Substitutions in a nanobody against a Lentilactobacillus hilgardii DUF1492 domain-containing protein

Target sequence: MMKKISAKQQRAIDALKHDSDNQLLIQKLQWESTNTDHGDQIENNPQLRDLIYTHEVIKHCLANTSAPTRAIITDMYLHQSDLNTEGIAQKLHMTRRTLYNRRKKFLDELIRLLG

Starting nanobody sequence: QVQLQESGGGLVQAGGSLTLSCAVSGLTSSIMAMGWFRQAPGKEREFVAAIILKGDLPYYTDSVKGRFTISRDNAKNTVFLQMNSLKPEDTAVYYCAASLSYDIDRFKRPENIDYWGQGTQVTVSS

In silico complex, binder last:
Amino acid sequence: MMKKISAKQQRAIDALKHDSDNQLLIQKLQWESTNTDHGDQIENNPQLRDLIYTHEVIKHCLANTSAPTRAIITDMYLHQSDLNTEGIAQKLHMTRRTLYNRRKKFLDELIRLLG
Amino acid sequence: QVQLQESGGGLVQAGGSLTLSCAVSGLTSSIMAMGWFRQAPGKEREFVAAIILKGDLPYYTDSVKGRFTISRDNAKNTVFLQMNSLKPEDTAVYYCAASLSYDIDRFKRPENIDYWGQGTQVTVSS
Repeated sequence: MMKKISAKQQRAIDALKHDSDNQLLIQKLQWESTNTDHGDQIENNPQLRDLIYTHEVIKHCLANTSAPTRAIITDMYLHQSDLNTEGIAQKLHMTRRTLYNRRKKFLDELIRLLG
Repeated sequence: QVQLQESGGGLVQAGGSLTLSCAVSGLTSSIMAMGWFRQAPGKEREFVAAIILKGDLPYYTDSVKGRFTISRDNAKNTVFLQMNSLKPEDTAVYYCAASLSYDIDRFKRPENIDYWGQGTQVTVSS
């Protein structure tokens, strides 16, 4: 049975899916801030500030979870597998129920920190 | 415009505990992360711990994980470093540091720190 994804969960999922592209954007914006005559651009760029915070929250959550949960999040969102959810669960040697419970726990903490 | 004042250093026996405090004043609204570095005699200043203030997200160098805890008070004017199970190799001058960025990988490099305290000596006797 597939569980319904809440709006808060979908926003957290979108942050995970975009993390690689956002990391590249962060690097570009930081380089531009350092290599221009705008010495306080980081302070005055809310977009860059918020991207950095979101990335730091994601890194924190990944570092503080178990290896099986990191594998779920990686295969579902960070380096998305061609497999459906059942295929990912089989690949990772767990039931779909276990996969969903681990994912929910991770997303709940991510949602809490993203505010 | 930002001033950092450390306190709580001193002499302690190996296995003991100390709490360092860093009071922050001035234009504090742009500070995004705070933390601690240390410098032992003859060594370069090294990262110890940091906290991202928005989510209270703590980070530690490997040698202090499980022994040191970084935190801050609810008034957001003071950051603490609780140091437990102290070892002689923890002996150093400890510096409070503040950054205008949430980026912890940059925080870990002393050249990226925006504000420094004056340092407080911690000496751990064997």

The site was a helical surface of the target, with Tyr53 and Val57 set among the charged Arg49, Asp50, Glu56 and Lys59, and His60 and Leu113 nearby. All three of the binder's CDR loops reached it. Residues are numbered sequentially along each chain. Structures and the effects of each sequence change were inferred computationally, not measured.

The first step made M32D in CDR1. The variant was predicted to bind more favorably than the starting design, and was kept. Met32 had only rested against the target's Arg49, whereas aspartate formed a salt bridge with it, so charge pairing probably explained the gain.

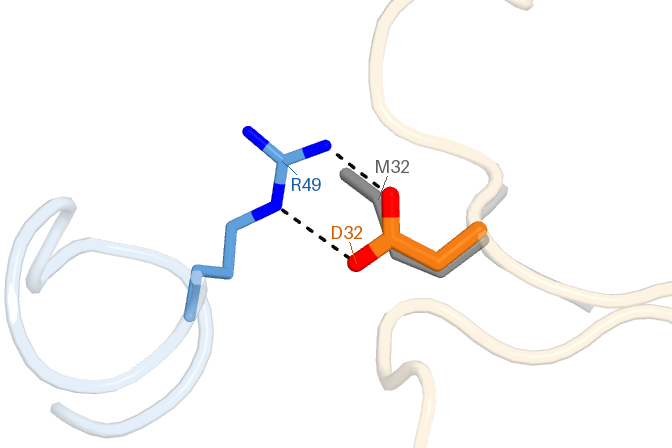
M32D beside the target's Arg49, with the old side chain gray, the new one orange and target residues blue. The close-ups each come from a single predicted structure, whose polar contacts are dashed; some don't hold up in repeat predictions, and the text doesn't count them.

Introduced into the best design so far, L57F in CDR2 with L100S in CDR3 produced a predicted loss in binding. Phe57 retained leucine's contacts with the target's Val57, His60 and Leu113 and also reached Tyr53 and Glu56, while Ser100 gave up packing against the target's Glu43. Either substitution could have been responsible, and both were dropped.

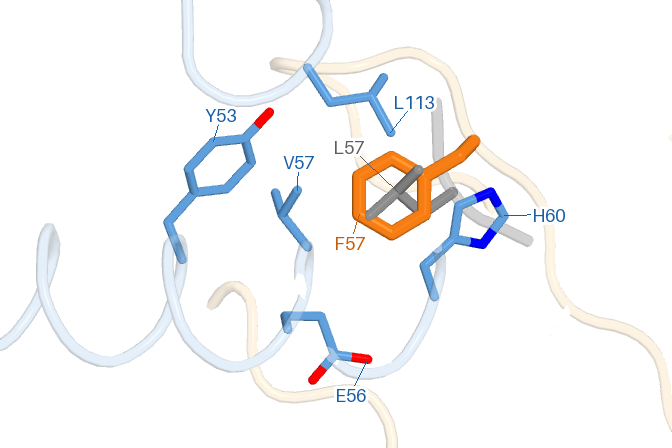
L57F with the target's Tyr53, Glu56, Val57, His60 and Leu113.

K54R with P58L, both in CDR2, was predicted to enhance affinity, and both were carried forward. Like lysine, Arg54 lay against the target's Tyr53, but it added a salt bridge to Asp50, despite approaching the positive Arg11. Position 58 still only grazed the target's His60, and the binder's Tyr59 gained a hydrogen bond to Glu56. The salt bridge was a plausible cause, though it was not isolated.

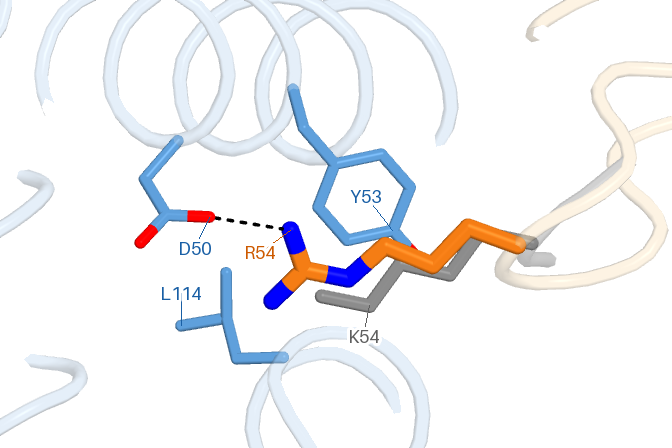
K54R with the target's Asp50, Tyr53 and Leu114.

With I52L in CDR2 and S101T in CDR3, the modelled binder bound about as favorably as the best design so far, which stayed in place. Leu52 kept contact with the target's Tyr53 but left Glu56, and the binder's Tyr59 lost its hydrogen bond to Glu56. Thr101 brushed the target's Ile42 as well as Ile52.

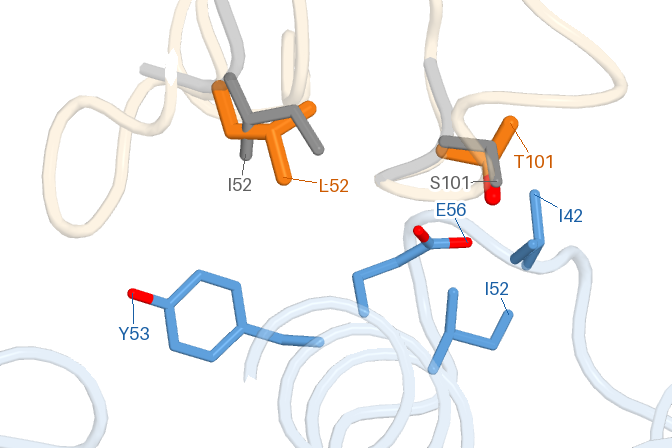
I52L and S101T with the target's Ile42, Ile52, Tyr53 and Glu56.

The CDR2 pair I52Y and L58H produced a large predicted loss in binding. Tyr52 met the target's Tyr53 and Glu56 as isoleucine had, His58 remained marginal at His60, and the binder's Asp56 even gained a salt bridge to Arg112. The contacts did not explain the loss.

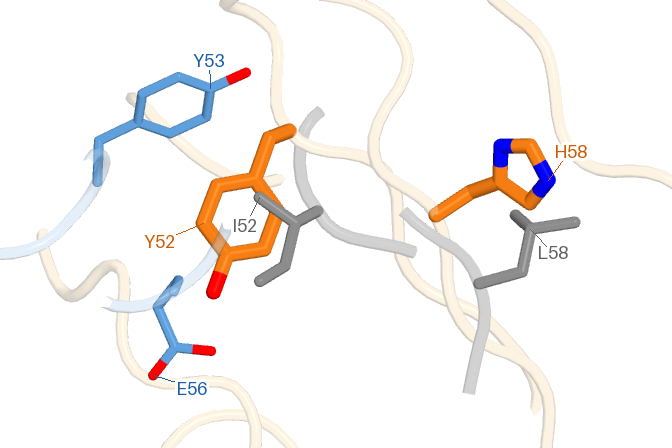
I52Y and L58H with the target's Tyr53 and Glu56.

R54G in CDR2 with D105Q in CDR3 sharply reduced predicted affinity. No reliable arrangement of the complex emerged. The pair removed the charges that had bridged to the target's Asp50 and Lys59, and either loss could have mattered.

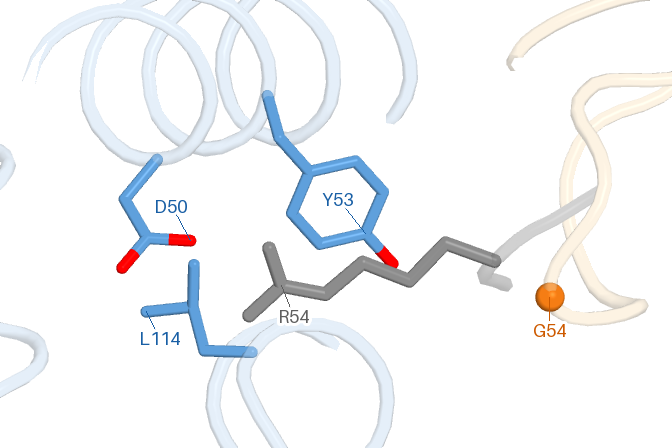
R54G laid onto the earlier design's pose, with the target's Asp50, Tyr53 and Leu114.

The next step made R54V alone, and the variant was predicted to bind far less favorably than the best design so far. Its placement was again uncertain. A short, neutral valine could not pair with the target's Asp50 and presumably covered less of Tyr53.

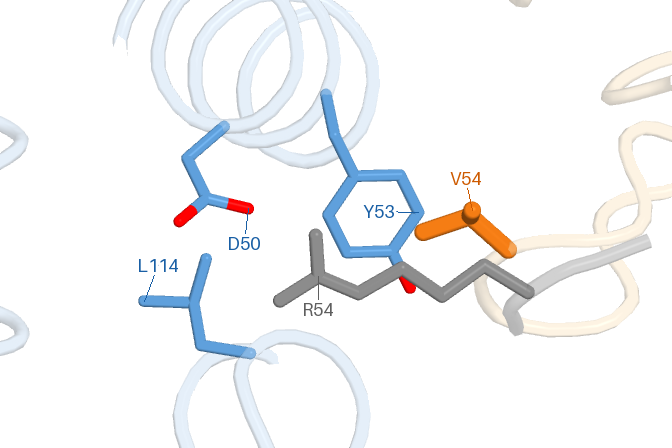
R54V laid onto the earlier design's pose, with the target's Asp50, Tyr53 and Leu114.

Introducing L57I in CDR2 and Y102E in CDR3 brought a large computed loss in binding, with no dependable bound structure. Leu57 had sat against the target's Val57, His60 and Leu113, and Tyr102 against Arg49 and Tyr53. Altered branching at the first site, or an acid replacing a ring near the target's Asp50 at the second, may have spoiled the fit.

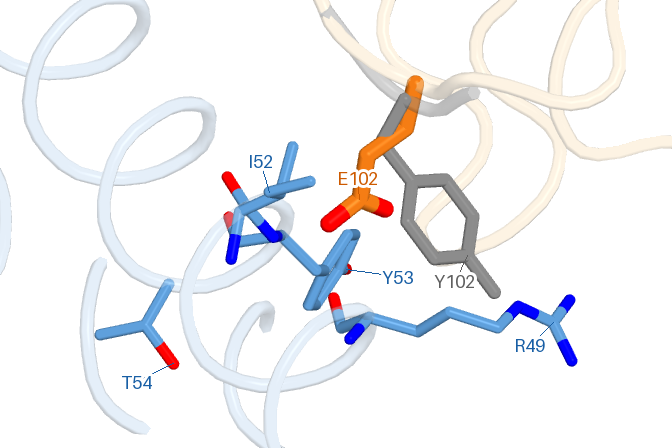
Y102E laid onto the earlier design's pose, with the target's Arg49, Ile52, Tyr53 and Thr54.

S99A in CDR3 was predicted to be affinity-neutral and was not kept. Neither serine nor alanine made lasting contact with the target, so the hydroxyl appeared dispensable.

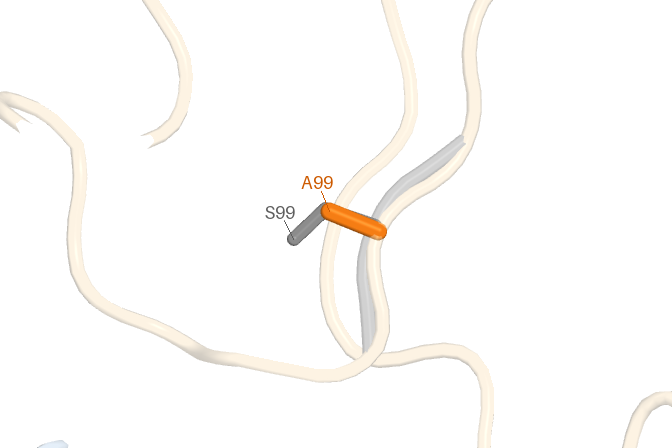
S99A, with no target residue close enough to draw.

The M34L variant, in CDR1, was expected to bind about as well as the best design so far and was also set aside. Both side chains stayed off the interface, although the binder's Ile52 slipped away from the target's Glu56.

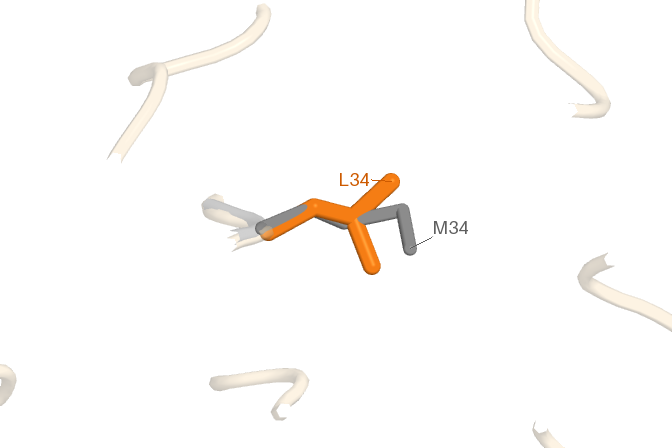
M34L, with no target residue near enough to show.

S29E in CDR1 with Y59K in CDR2 produced a large loss in modelled binding. Position 29 only skimmed the target's Arg49 before and after. Tyr59 had hydrogen-bonded to the target's Glu56 and His60 and packed against His60, whereas lysine held none of these contacts. That made Y59K the likelier cause.

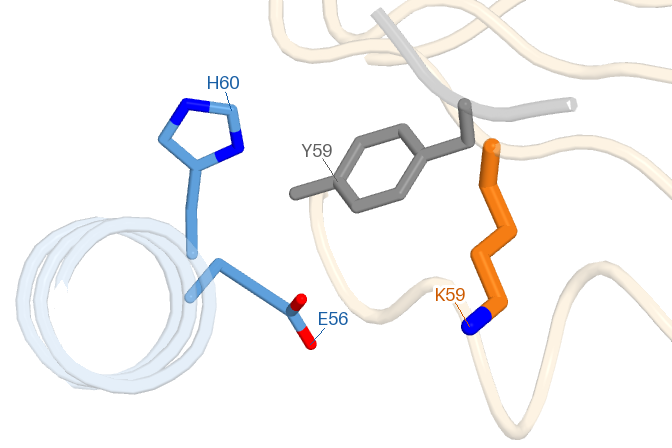
Y59K with the target's Glu56 and His60.

Y102M with I104N, both in CDR3, was an affinity-neutral change in the prediction and was not retained. Met102 preserved packing against the target's Arg49 and Tyr53 and added Ile52. Asn104 traded side-chain packing on the target's Glu56 for a backbone hydrogen bond. Elsewhere, the binder's Asp103 gained a salt bridge to Lys59 while its Ile52 lost contact with the target, so gains and losses may have cancelled.

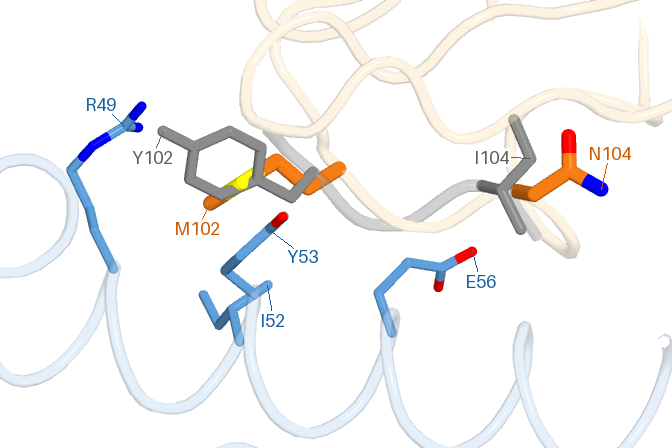
Y102M and I104N with the target's Arg49, Ile52, Tyr53 and Glu56.

The D103T variant, in CDR3, was predicted to bind less favorably than the best design so far. Asp103 had been close to the target's like-charged Glu56, and threonine only grazed Glu56 and Ile52. Removing an apparent repulsion therefore did not help. The aspartate may have supported the loop's shape or been attracted to the target's Lys59.

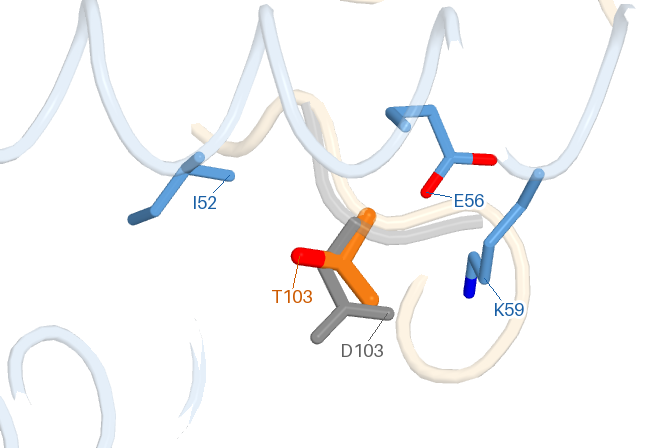
D103T with the target's Ile52, Glu56 and Lys59.

D56G in CDR2 produced no net change in predicted binding and was left out. Neither residue engaged the target steadily, and a new contact between the binder's Tyr102 and the target's Ile52 brought no evident benefit.

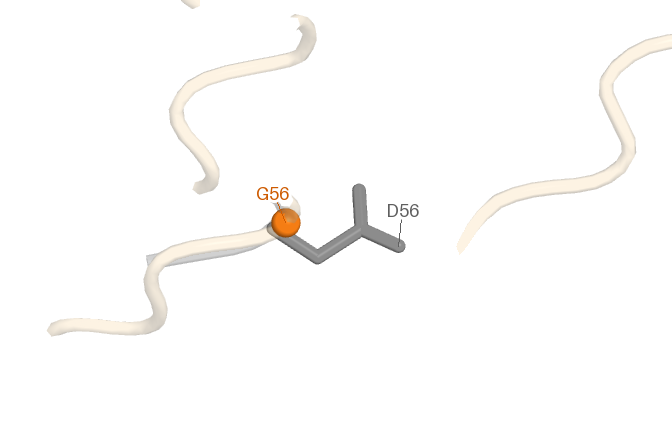
D56G, with no target residue close enough to draw.

I52L in CDR2 with Y102R in CDR3 strongly reduced computed affinity. Leu52 kept its contacts with the target's Tyr53 and Glu56, though the binder's Tyr59 lost its hydrogen bond to Glu56. Arg102 retained tyrosine's packing, bridged to the target's Asp50 and hydrogen-bonded to the backbone of Arg49, but also set its charge beside that arginine. Since I52L had been tolerated in an earlier pair, this repulsion was a plausible cause.

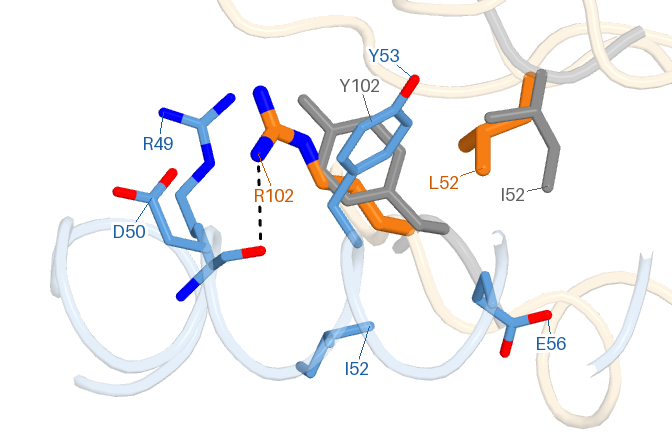
Y102R and I52L with the target's Arg49, Asp50, Ile52, Tyr53 and Glu56.

With R54M in CDR2, the binder was predicted to bind far less favorably than the best design so far. It could not be placed reliably on the target. Methionine offered much of arginine's length without its charge, suggesting that reach toward the target's Tyr53 was insufficient without a positive group near Asp50.

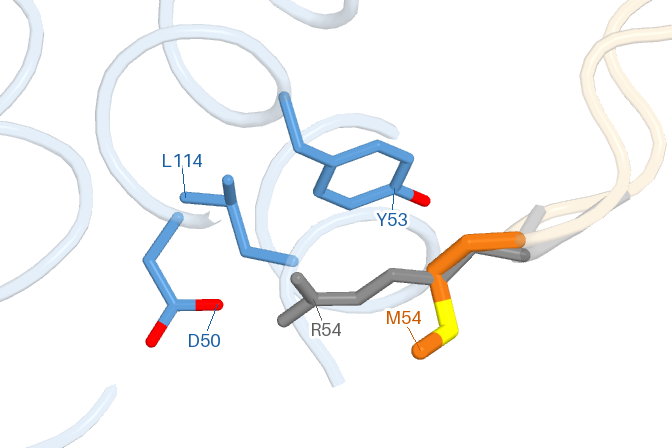
R54M laid onto the earlier design's pose, with the target's Asp50, Tyr53 and Leu114.

S101G with R106Y, both in CDR3, produced a predicted gain in binding, and both were carried forward. Glycine gave up serine's slight contact with the target's Ile52, and position 106 stayed off the interface. However, the binder's Tyr102 gained a hydrogen bond to the target's Arg49, and Leu58 a backbone hydrogen bond to His60. The binder's Ile52 left Tyr53, and Arg54 moved away from Arg11. The benefit seemed indirect, perhaps a resettling of the loops, and could not be assigned to either substitution.

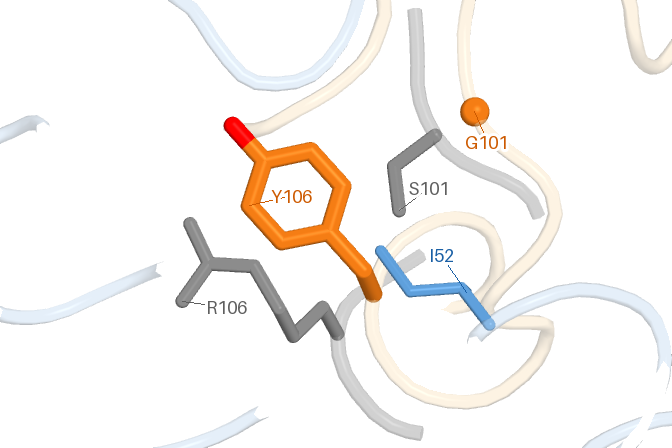
S101G and R106Y with the target's Ile52.

L58W in CDR2 with L100I in CDR3 was predicted to reduce affinity, and both were dropped. Trp58 kept the backbone hydrogen bond to the target's His60 and added packing against Asn64. Ile100 brushed the target's Ile42 and Arg49 as well as Glu43. These added contacts left the loss unexplained.

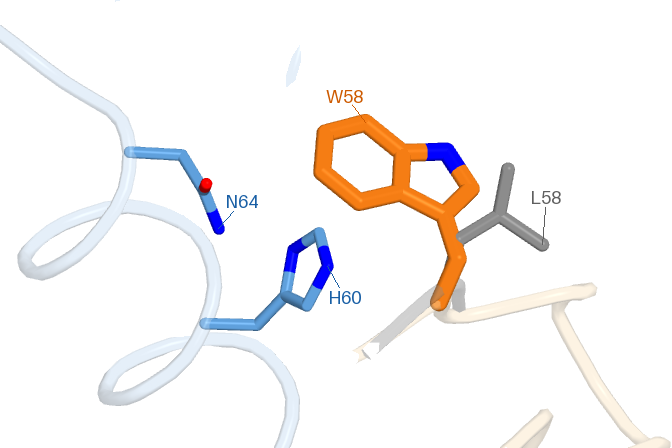
L58W with the target's His60 and Asn64.

The best design overall carried M32D, K54R, P58L, S101G and R106Y. It was predicted to bind far more favorably than the start, with a confidently modelled interface.

Final sequence: QVQLQESGGGLVQAGGSLTLSCAVSGLTSSIDAMGWFRQAPGKEREFVAAIILRGDLLYYTDSVKGRFTISRDNAKNTVFLQMNSLKPEDTAVYYCAASLGYDIDYFKRPENIDYWGQGTQVTVSS

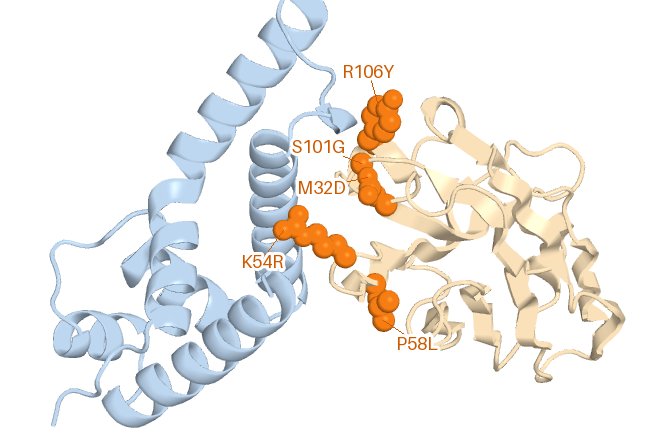
The final complex, with the target pale blue, the binder pale orange and side chains that differ from the start as orange spheres.

The predictions favored a binder that matched this target's charges while packing around its Tyr53. They preferred an acid at binder position 32, facing Arg49, and a long, positive side chain at 54, lying against Tyr53 and reaching Asp50. Every neutral replacement tried at 54 fared far worse. The binder's Asp105 paired with Lys59, and Asp103 was better kept than changed to threonine, despite its closeness to Glu56.

Between these charges, the favored design placed Leu57 against the target's Val57, His60 and Leu113, Tyr59 against Glu56 and His60, and Ile52 and Ile104 against Glu56. Position 102 appeared to suit a large, uncharged side chain over the target's Arg49 and Tyr53. On evidence from paired substitutions only, the predictions discouraged a charge at binder position 102, lysine at 59, and bulkier aromatic rings at 52, 57 or 58. Extra contacts alone did not ensure better predicted binding.